The binder covers a patch of a YdhG-like domain-containing protein from Bacteroidota where strands and loops present aromatic and methionine side chains among polar ones, with short stretches of helix alongside.

Target: MSKSTDSNSIAIDKYLESLPEQQRIALEKLRQTIKEIVPEAQEVISYQMPAYKYHGMLVGFAAFKNHCSFFPWNSKTVEQFKEELKDFSLSKGTIRFTPEKPIPEALLKKIIEARMNDNLSKSKNS

Starting binder: SREEREVENFKGNPSKKELRKLLKIVAPDMAPASAKKFRRMIKNAKTKRERARIFVSIMMIAKIIAGEPEDQ

The predicted pose of the binder on its target:
Amino acid sequence: MSKSTDSNSIAIDKYLESLPEQQRIALEKLRQTIKEIVPEAQEVISYQMPAYKYHGMLVGFAAFKNHCSFFPWNSKTVEQFKEELKDFSLSKGTIRFTPEKPIPEALLKKIIEARMNDNLSKSKNS
Amino acid sequence: SREEREVENFKGNPSKKELRKLLKIVAPDMAPASAKKFRRMIKNAKTKRERARIFVSIMMIAKIIAGEPEDQ
């Protein structure tokens, strides 16, 4: 746990440090919000992007040239919150946002909790 | 994990030249630091598995940028 967490968390630190300031600030806040909602989640790097495991893959995020993305890794979840996300650009597994218009923390909590419940209800993920 | 399964199931053996060609296509939409990191990873890759992981990662990024569906 500590060795893996330290190594992956350092990699996420370096990922964020490499970003333009506005994206770095927005994603640092998102990272902190995830840690507050799911302190038990393990930070990892997946496809070279920051991600979180909680009884399986939970959520992730990344910066791109002109936006950021939040990945609940589940098209059902994005569809479930479609109305609350109507002002954001969506794909089946991705929610796009910008530093100027972040995903509200209350909505992030609902989405993350839905994914936590999905993972727990699918039971063992070993 | 899903990433590990994709790397294990990947049947290709991309060369560094092929990886650089793929990266050149996707890099304009990546964060600049991410493109720089991939260039370094390609330069330093020593095994078929490392090259496969790079390929799978760039392809996933390309899919996310394109807005293609993604399911767990």

All structures and outcomes here are inferred from computer predictions, not measured. Each variant makes one substitution in the template, the best binder so far. Substituted residues belong to the binder, and the residues they touch belong to the target.

## Position 67

What does changing glycine 67 to tryptophan do? This loop glycine only grazes Ser91 and Arg96.

Prediction: The variant is less likely to bind, by the model. Tryptophan packs against Ser91, but the loop may need glycine's flexibility more than that contact.

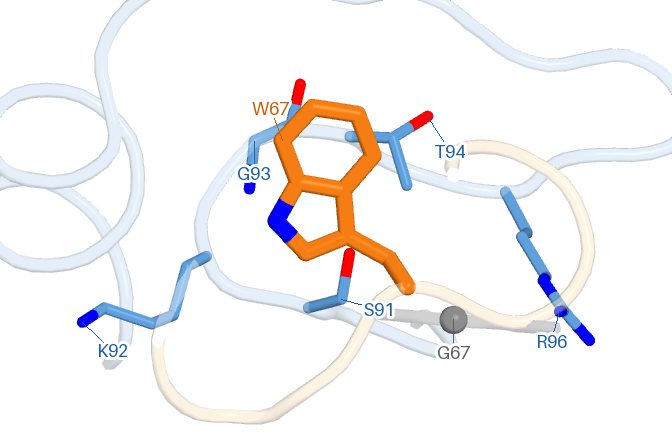
Glycine 67 to tryptophan near Ser91 and Arg96, with the old side chain gray, the new one orange and target residues blue. These views use one predicted model apiece and draw its polar contacts as dashes; the text goes by what most predictions agree on, which may be fewer bonds.

## Position 64

What about isoleucine 64 to alanine? From helix 4, isoleucine rests against Met49, Phe64 and Phe71.

Prediction: Binding is predicted to weaken greatly. The model cannot place the binder with confidence, probably because a methyl group cannot fill this hydrophobic hollow.

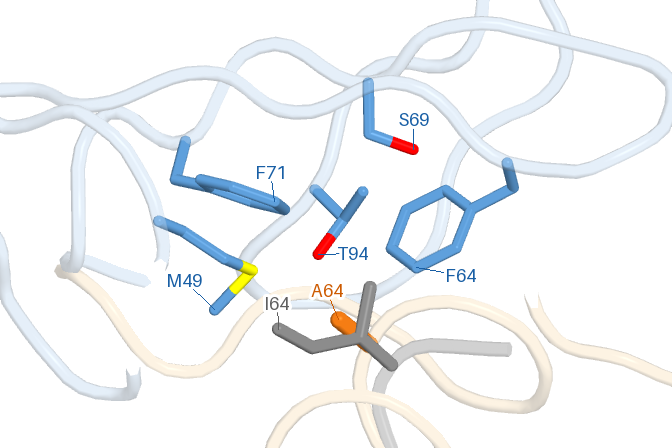
Isoleucine 64 to alanine, overlaid on the template's pose, near Met49, Phe64 and Phe71.

## Position 61

How does isoleucine 61 to phenylalanine fare? This helix 4 residue contacts Met49.

Prediction: By the model, binding becomes far less likely. No reliable pose emerges, suggesting too little room for a rigid ring.

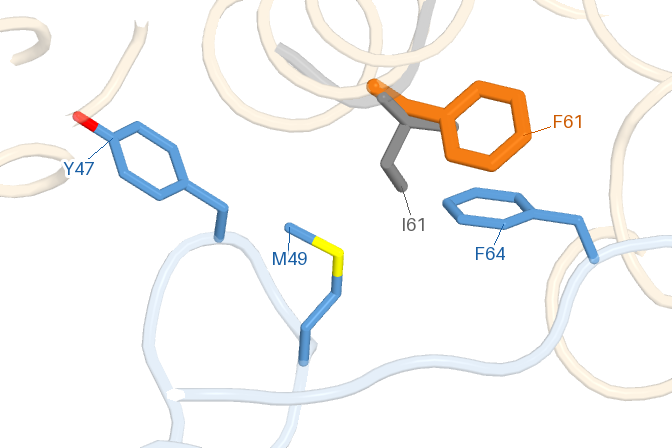
Isoleucine 61 to phenylalanine, overlaid on the template's pose, near Tyr47, Met49 and Phe64.

## Position 60

What follows from methionine 60 to isoleucine? Methionine, also in helix 4, lies against Tyr47.

Prediction: The substitution is predicted to weaken binding sharply, leaving the pose uncertain. Both residues are hydrophobic, so shape probably matters: flexible methionine can follow a ring that shorter, branched isoleucine may not.

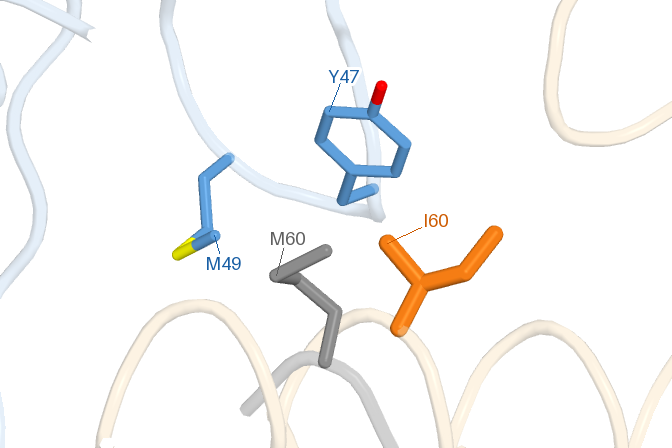
Methionine 60 to isoleucine beside Tyr47 and Met49.

## Position 57

And serine 57 to asparagine? This helix 4 serine also touches Tyr47.

Prediction: Modelled binding is about unchanged, and the template stays. Asparagine keeps the contact, so either small polar residue seems to fit. Binder Glu3 gains a backbone hydrogen bond to Tyr47, while binder Ile61 leaves Met49.

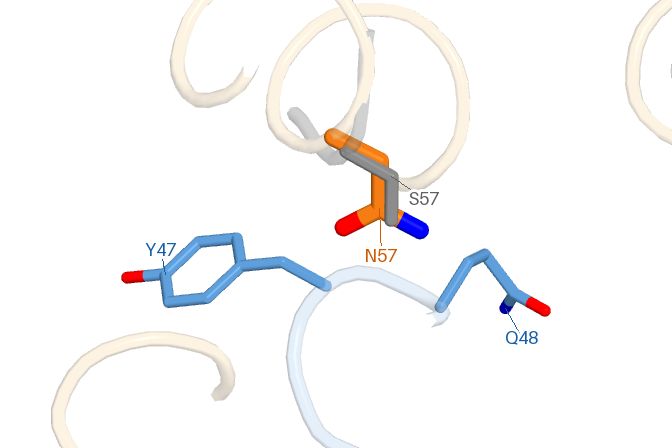
Serine 57 to asparagine beside Tyr47 and Gln48.

## Position 9

What happens with asparagine 9 to glutamine? This helix 1 residue has no lasting contact with the target.

Prediction: The variant is more likely to bind, by the model, and becomes the template. Glutamine makes no steady contact either, so the interface offers no explanation. Its greater preference for helices may steady helix 1.

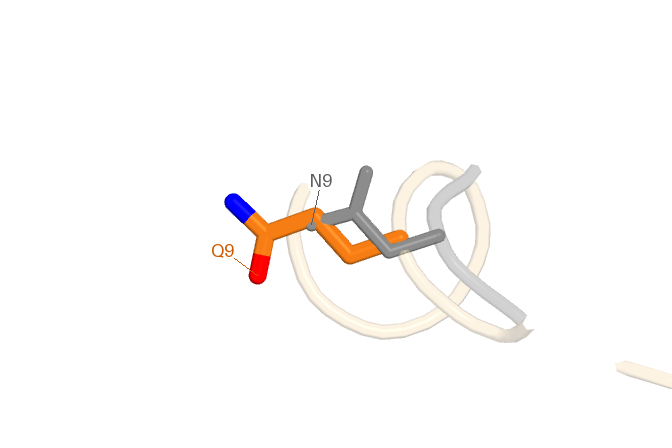
Asparagine 9 to glutamine, with no target residue close enough to draw.

## Position 72

Does glutamine 72 to arginine matter? The binder's C-terminal residue brushes Met57 and Trp73.

Prediction: Predicted binding holds roughly level, and glutamine stays. Arginine finds no steady partner, suggesting this side chain contributes little.

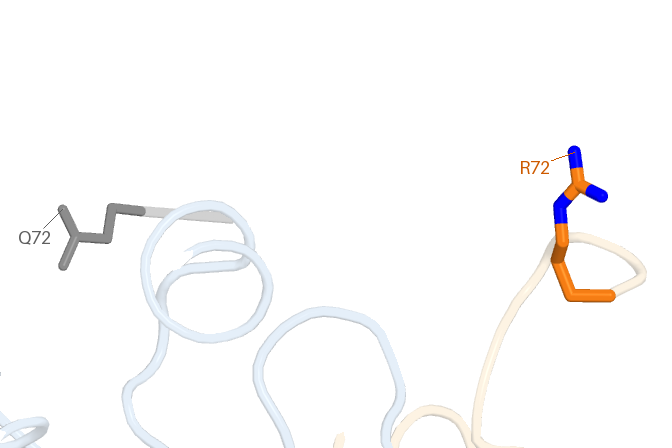
Glutamine 72 to arginine, the template overlaid on the variant's pose, with no target residue in range.

## Position 70

What about glutamate 70 to proline? This loop residue has no consistent target contact.

Prediction: The variant is about as likely to bind, by the model, and is not adopted. Proline just skims Lys92, and the loop apparently tolerates its rigidity.

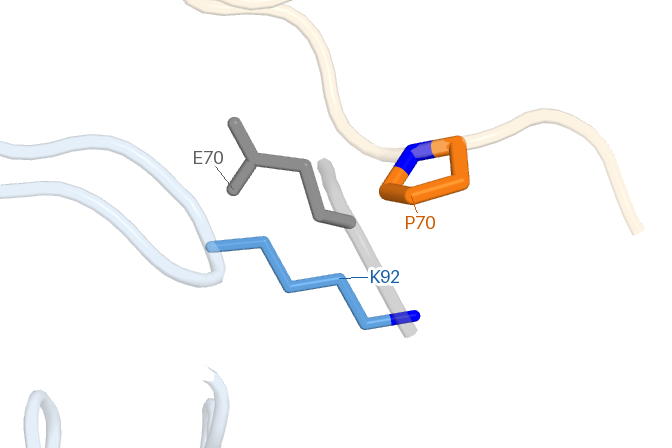
Glutamate 70 to proline near Lys92, the template overlaid on the variant's pose.

## Position 29

How does aspartate 29 to isoleucine fare? At the end of helix 2, aspartate forms a backbone-to-backbone hydrogen bond with Lys65.

Prediction: Binding is predicted to weaken. The hydrogen bond survives, so the contacts do not explain it. A bulky, branched side chain may suit this turn poorly.

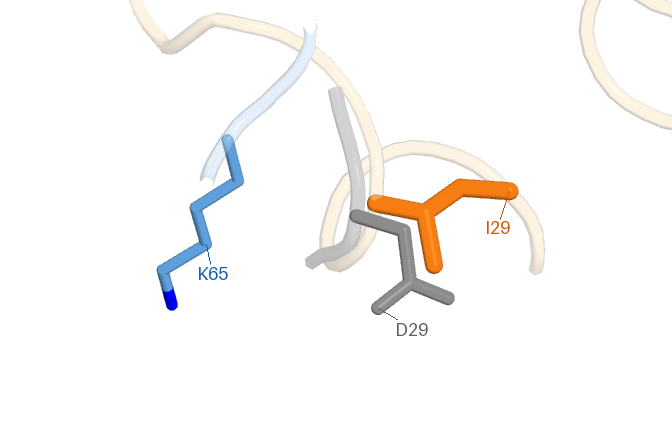
Aspartate 29 to isoleucine beside Lys65.

## Position 33

What does alanine 33 to leucine do? This helix 3 alanine sits against Ser18.

Prediction: By the model, the variant is less likely to bind. Leucine still meets Ser18, and binder Pro32 now reaches Pro20. A small polar partner may offer little to a larger hydrophobic group.

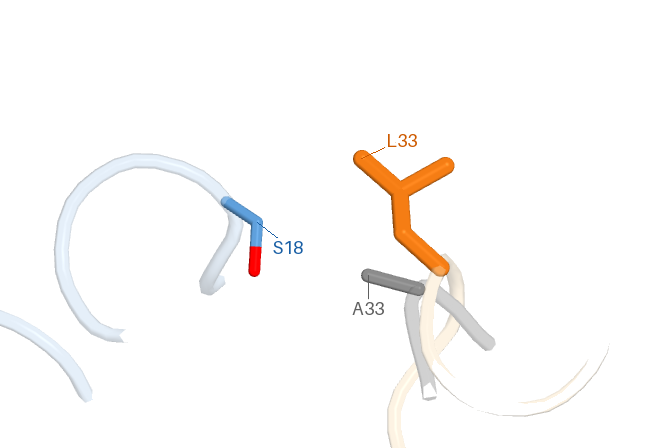
Alanine 33 to leucine beside Ser18.

## Position 6

And glutamate 6 to aspartate? From helix 1, glutamate both packs against Tyr47 and hydrogen-bonds to it.

Prediction: Little changes in predicted binding, so glutamate remains. The shorter acid loses the packing but keeps the hydrogen bond, which may be the more useful contact.

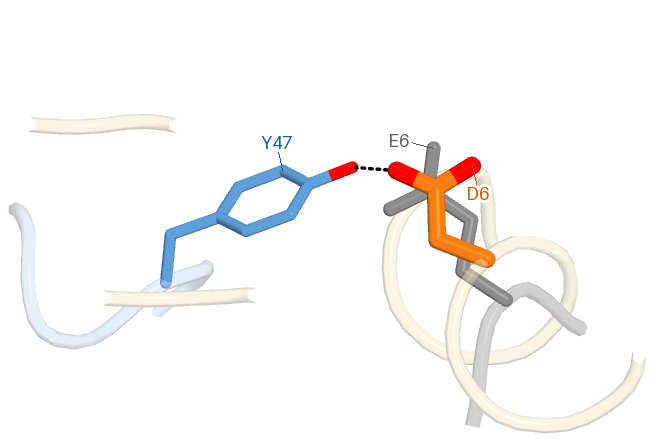
Glutamate 6 to aspartate beside Tyr47.

## Position 28

What comes of proline 28 to leucine? This helix 2 proline lightly touches Lys65.

Prediction: The model finds binding about equally likely, and the template stands. New backbone hydrogen bonds link Leu28 to Lys65 and binder Gln72 to Trp73, without evident benefit.

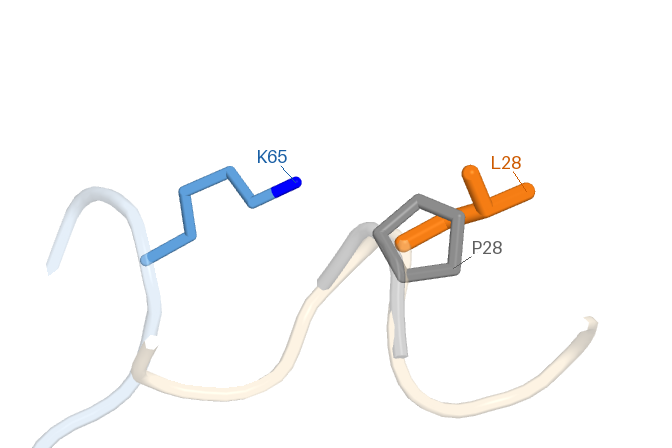
Proline 28 to leucine beside Lys65.

## Position 30

What about methionine 30 to tryptophan? This loop methionine has only glancing contact with Phe64 and Lys65.

Prediction: A large weakening of binding is predicted. Tryptophan packs against Phe64 and binder Ile64 reaches Trp73, but binder Glu3 loses Ser46. The bulky ring may shift the whole binder.

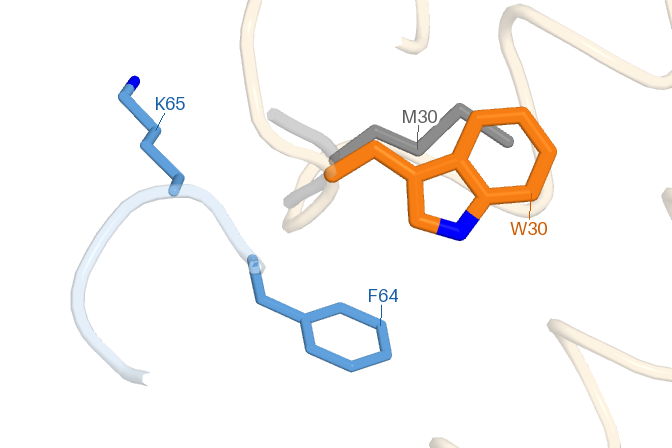
Methionine 30 to tryptophan beside Phe64 and Lys65.

## Position 29 again

How does aspartate 29 to glycine fare? Aspartate's link to Lys65 runs through the backbone.

Prediction: The substitution is predicted to strengthen binding and joins the template. The link persists and binder Ala31 gains contact with Ala63, though binder Lys37 loses a hydrogen bond to Gln48. Glycine may let the turn settle where isoleucine hindered it.

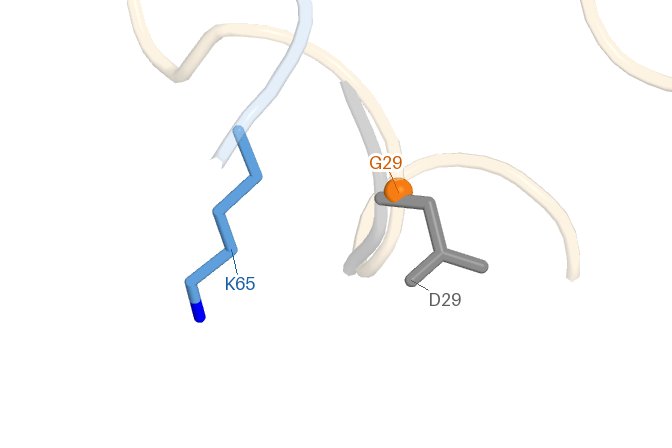
Aspartate 29 to glycine beside Lys65.

## Position 3

What does glutamate 3 to phenylalanine do? This helix 1 glutamate packs against Ser46 and Tyr47 and hydrogen-bonds to the Tyr47 backbone.

Prediction: Binding is less likely, by the model. Phenylalanine makes no steady contact, and binder Glu6 also loses Tyr47, although binder Lys37 regains Gln48. Glutamate's hydrogen bond probably holds helix 1 to the target.

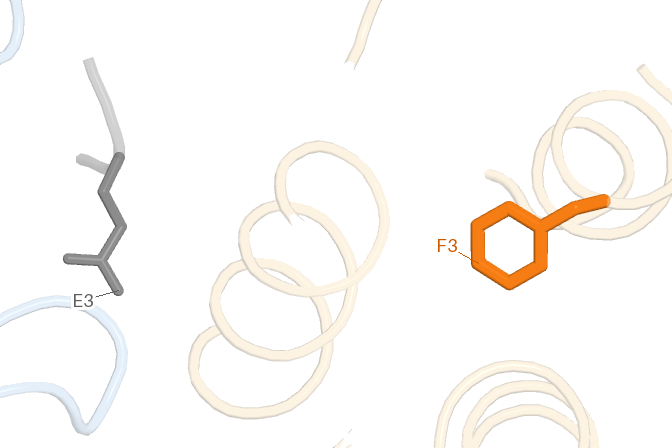
Glutamate 3 to phenylalanine, the template overlaid on the variant's pose, with no target residue in range.

## Position 3 again

And glutamate 3 to glycine? This removes the side chain that meets Ser46 and Tyr47.

Prediction: Predicted binding weakens. Glycine only grazes them, and binder Glu6 stops packing against Tyr47. With both a large and a tiny replacement faring worse, the missing carboxylate is the likely cause.

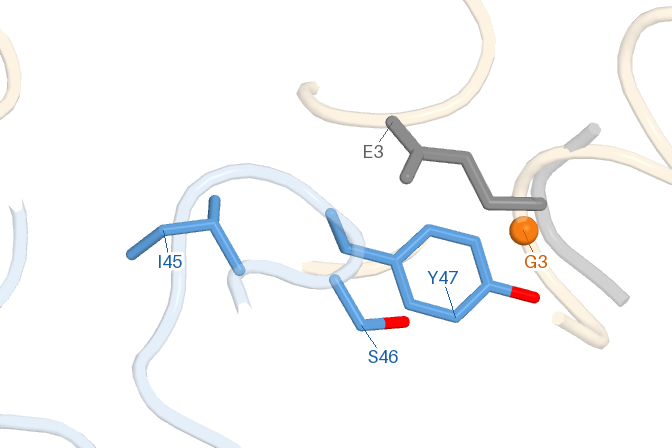
Glutamate 3 to glycine near Ile45, Ser46 and Tyr47.

## Position 31

What follows from alanine 31 to tryptophan? This loop alanine nestles against Ala63 and Phe64.

Prediction: The variant is much less likely to bind, by the model. Yet tryptophan touches Leu19, Pro20, Gln23, Ala63, Phe64 and Lys65, and hydrogen-bonds to the Phe64 backbone. Binder Lys37 and Ile61 also reach Gln48 and Phe64, respectively. These added contacts may reflect crowding in a space suited to alanine.

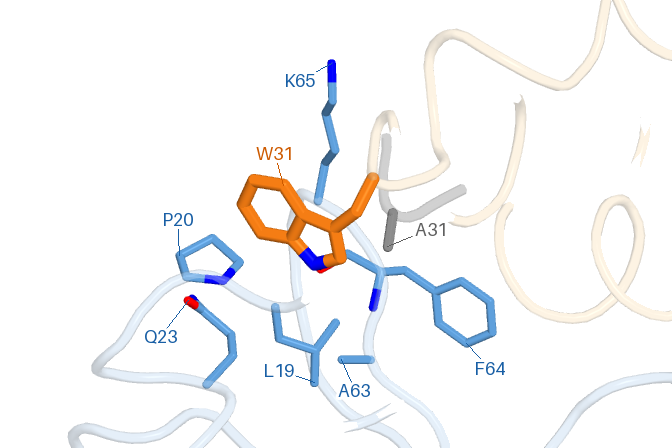
Alanine 31 to tryptophan among Leu19, Pro20, Gln23, Ala63, Phe64 and Lys65.

## Position 69

How does proline 69 to leucine fare? This loop proline scarcely reaches Ser91.

Prediction: Binding is predicted to strengthen, and the variant becomes the template. Leucine packs against Trp73 and Gly93, probably covering exposed aromatic surface. Binder Met30 also gains a backbone hydrogen bond with Lys65, and binder Lys37 bonds to Gln48 again.

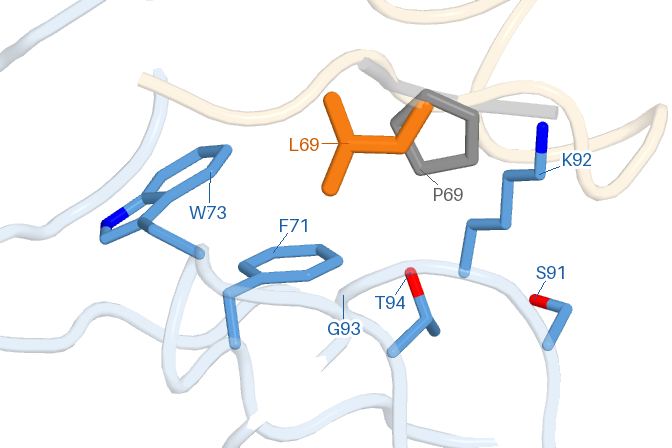
Proline 69 to leucine near Trp73, Ser91 and Gly93.

## Back to position 3

What about glutamate 3 to methionine? In this template, glutamate packs against Tyr47 and hydrogen-bonds to its backbone.

Prediction: By the model, binding becomes less likely. Methionine holds no steady contact and binder Glu6 loses Tyr47, though binder Gln72 settles against Trp73. Similar length apparently cannot replace the carboxylate.

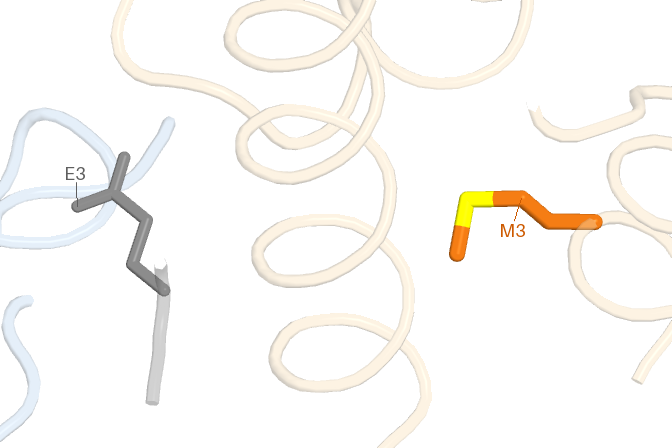
Glutamate 3 to methionine, the template overlaid on the variant's pose, with no target residue in range.

## What the target wants

The best design combines asparagine 9 to glutamine, aspartate 29 to glycine and proline 69 to leucine. By the model, it is far more likely to bind than the starting binder, with a confidently predicted interface.

Final binder: SREEREVEQFKGNPSKKELRKLLKIVAPGMAPASAKKFRRMIKNAKTKRERARIFVSIMMIAKIIAGELEDQ

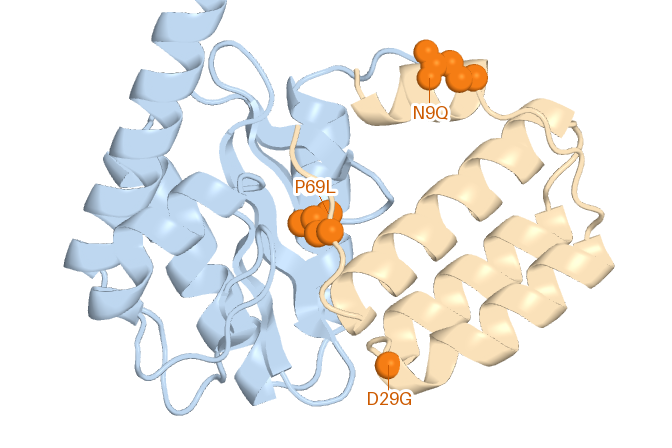
The final complex, with the target pale blue, the binder pale orange and the changed side chains as orange spheres.

The predictions favor closely fitted hydrophobic side chains on binder helix 4: Ile64 against the target's Met49, Phe64 and Phe71, Met60 against Tyr47, and isoleucine rather than phenylalanine at 61. Target Tyr47 also wants hydrogen-bonding partners, namely glutamate at binder position 3 and either acid at 6.

Around the target's Ala63 to Lys65, the model prefers backbone hydrogen bonds and small side chains, with glycine at binder position 29 and alanine at 31. It also favors binder Ala33 against target Ser18, Leu69 against target Trp73, and glutamine at 9, away from the interface. Binder Lys37, Phe38 and Met41 meet target Gln48, and binder Asp71 bonds to Ser75, but these positions are untested.

The predictions argue against shrinking binder Ile64, swapping Met60 for isoleucine, removing the acid at 3, or adding bulk at 29, 30, 31, 33, 61 or 67, even where it brings more contact.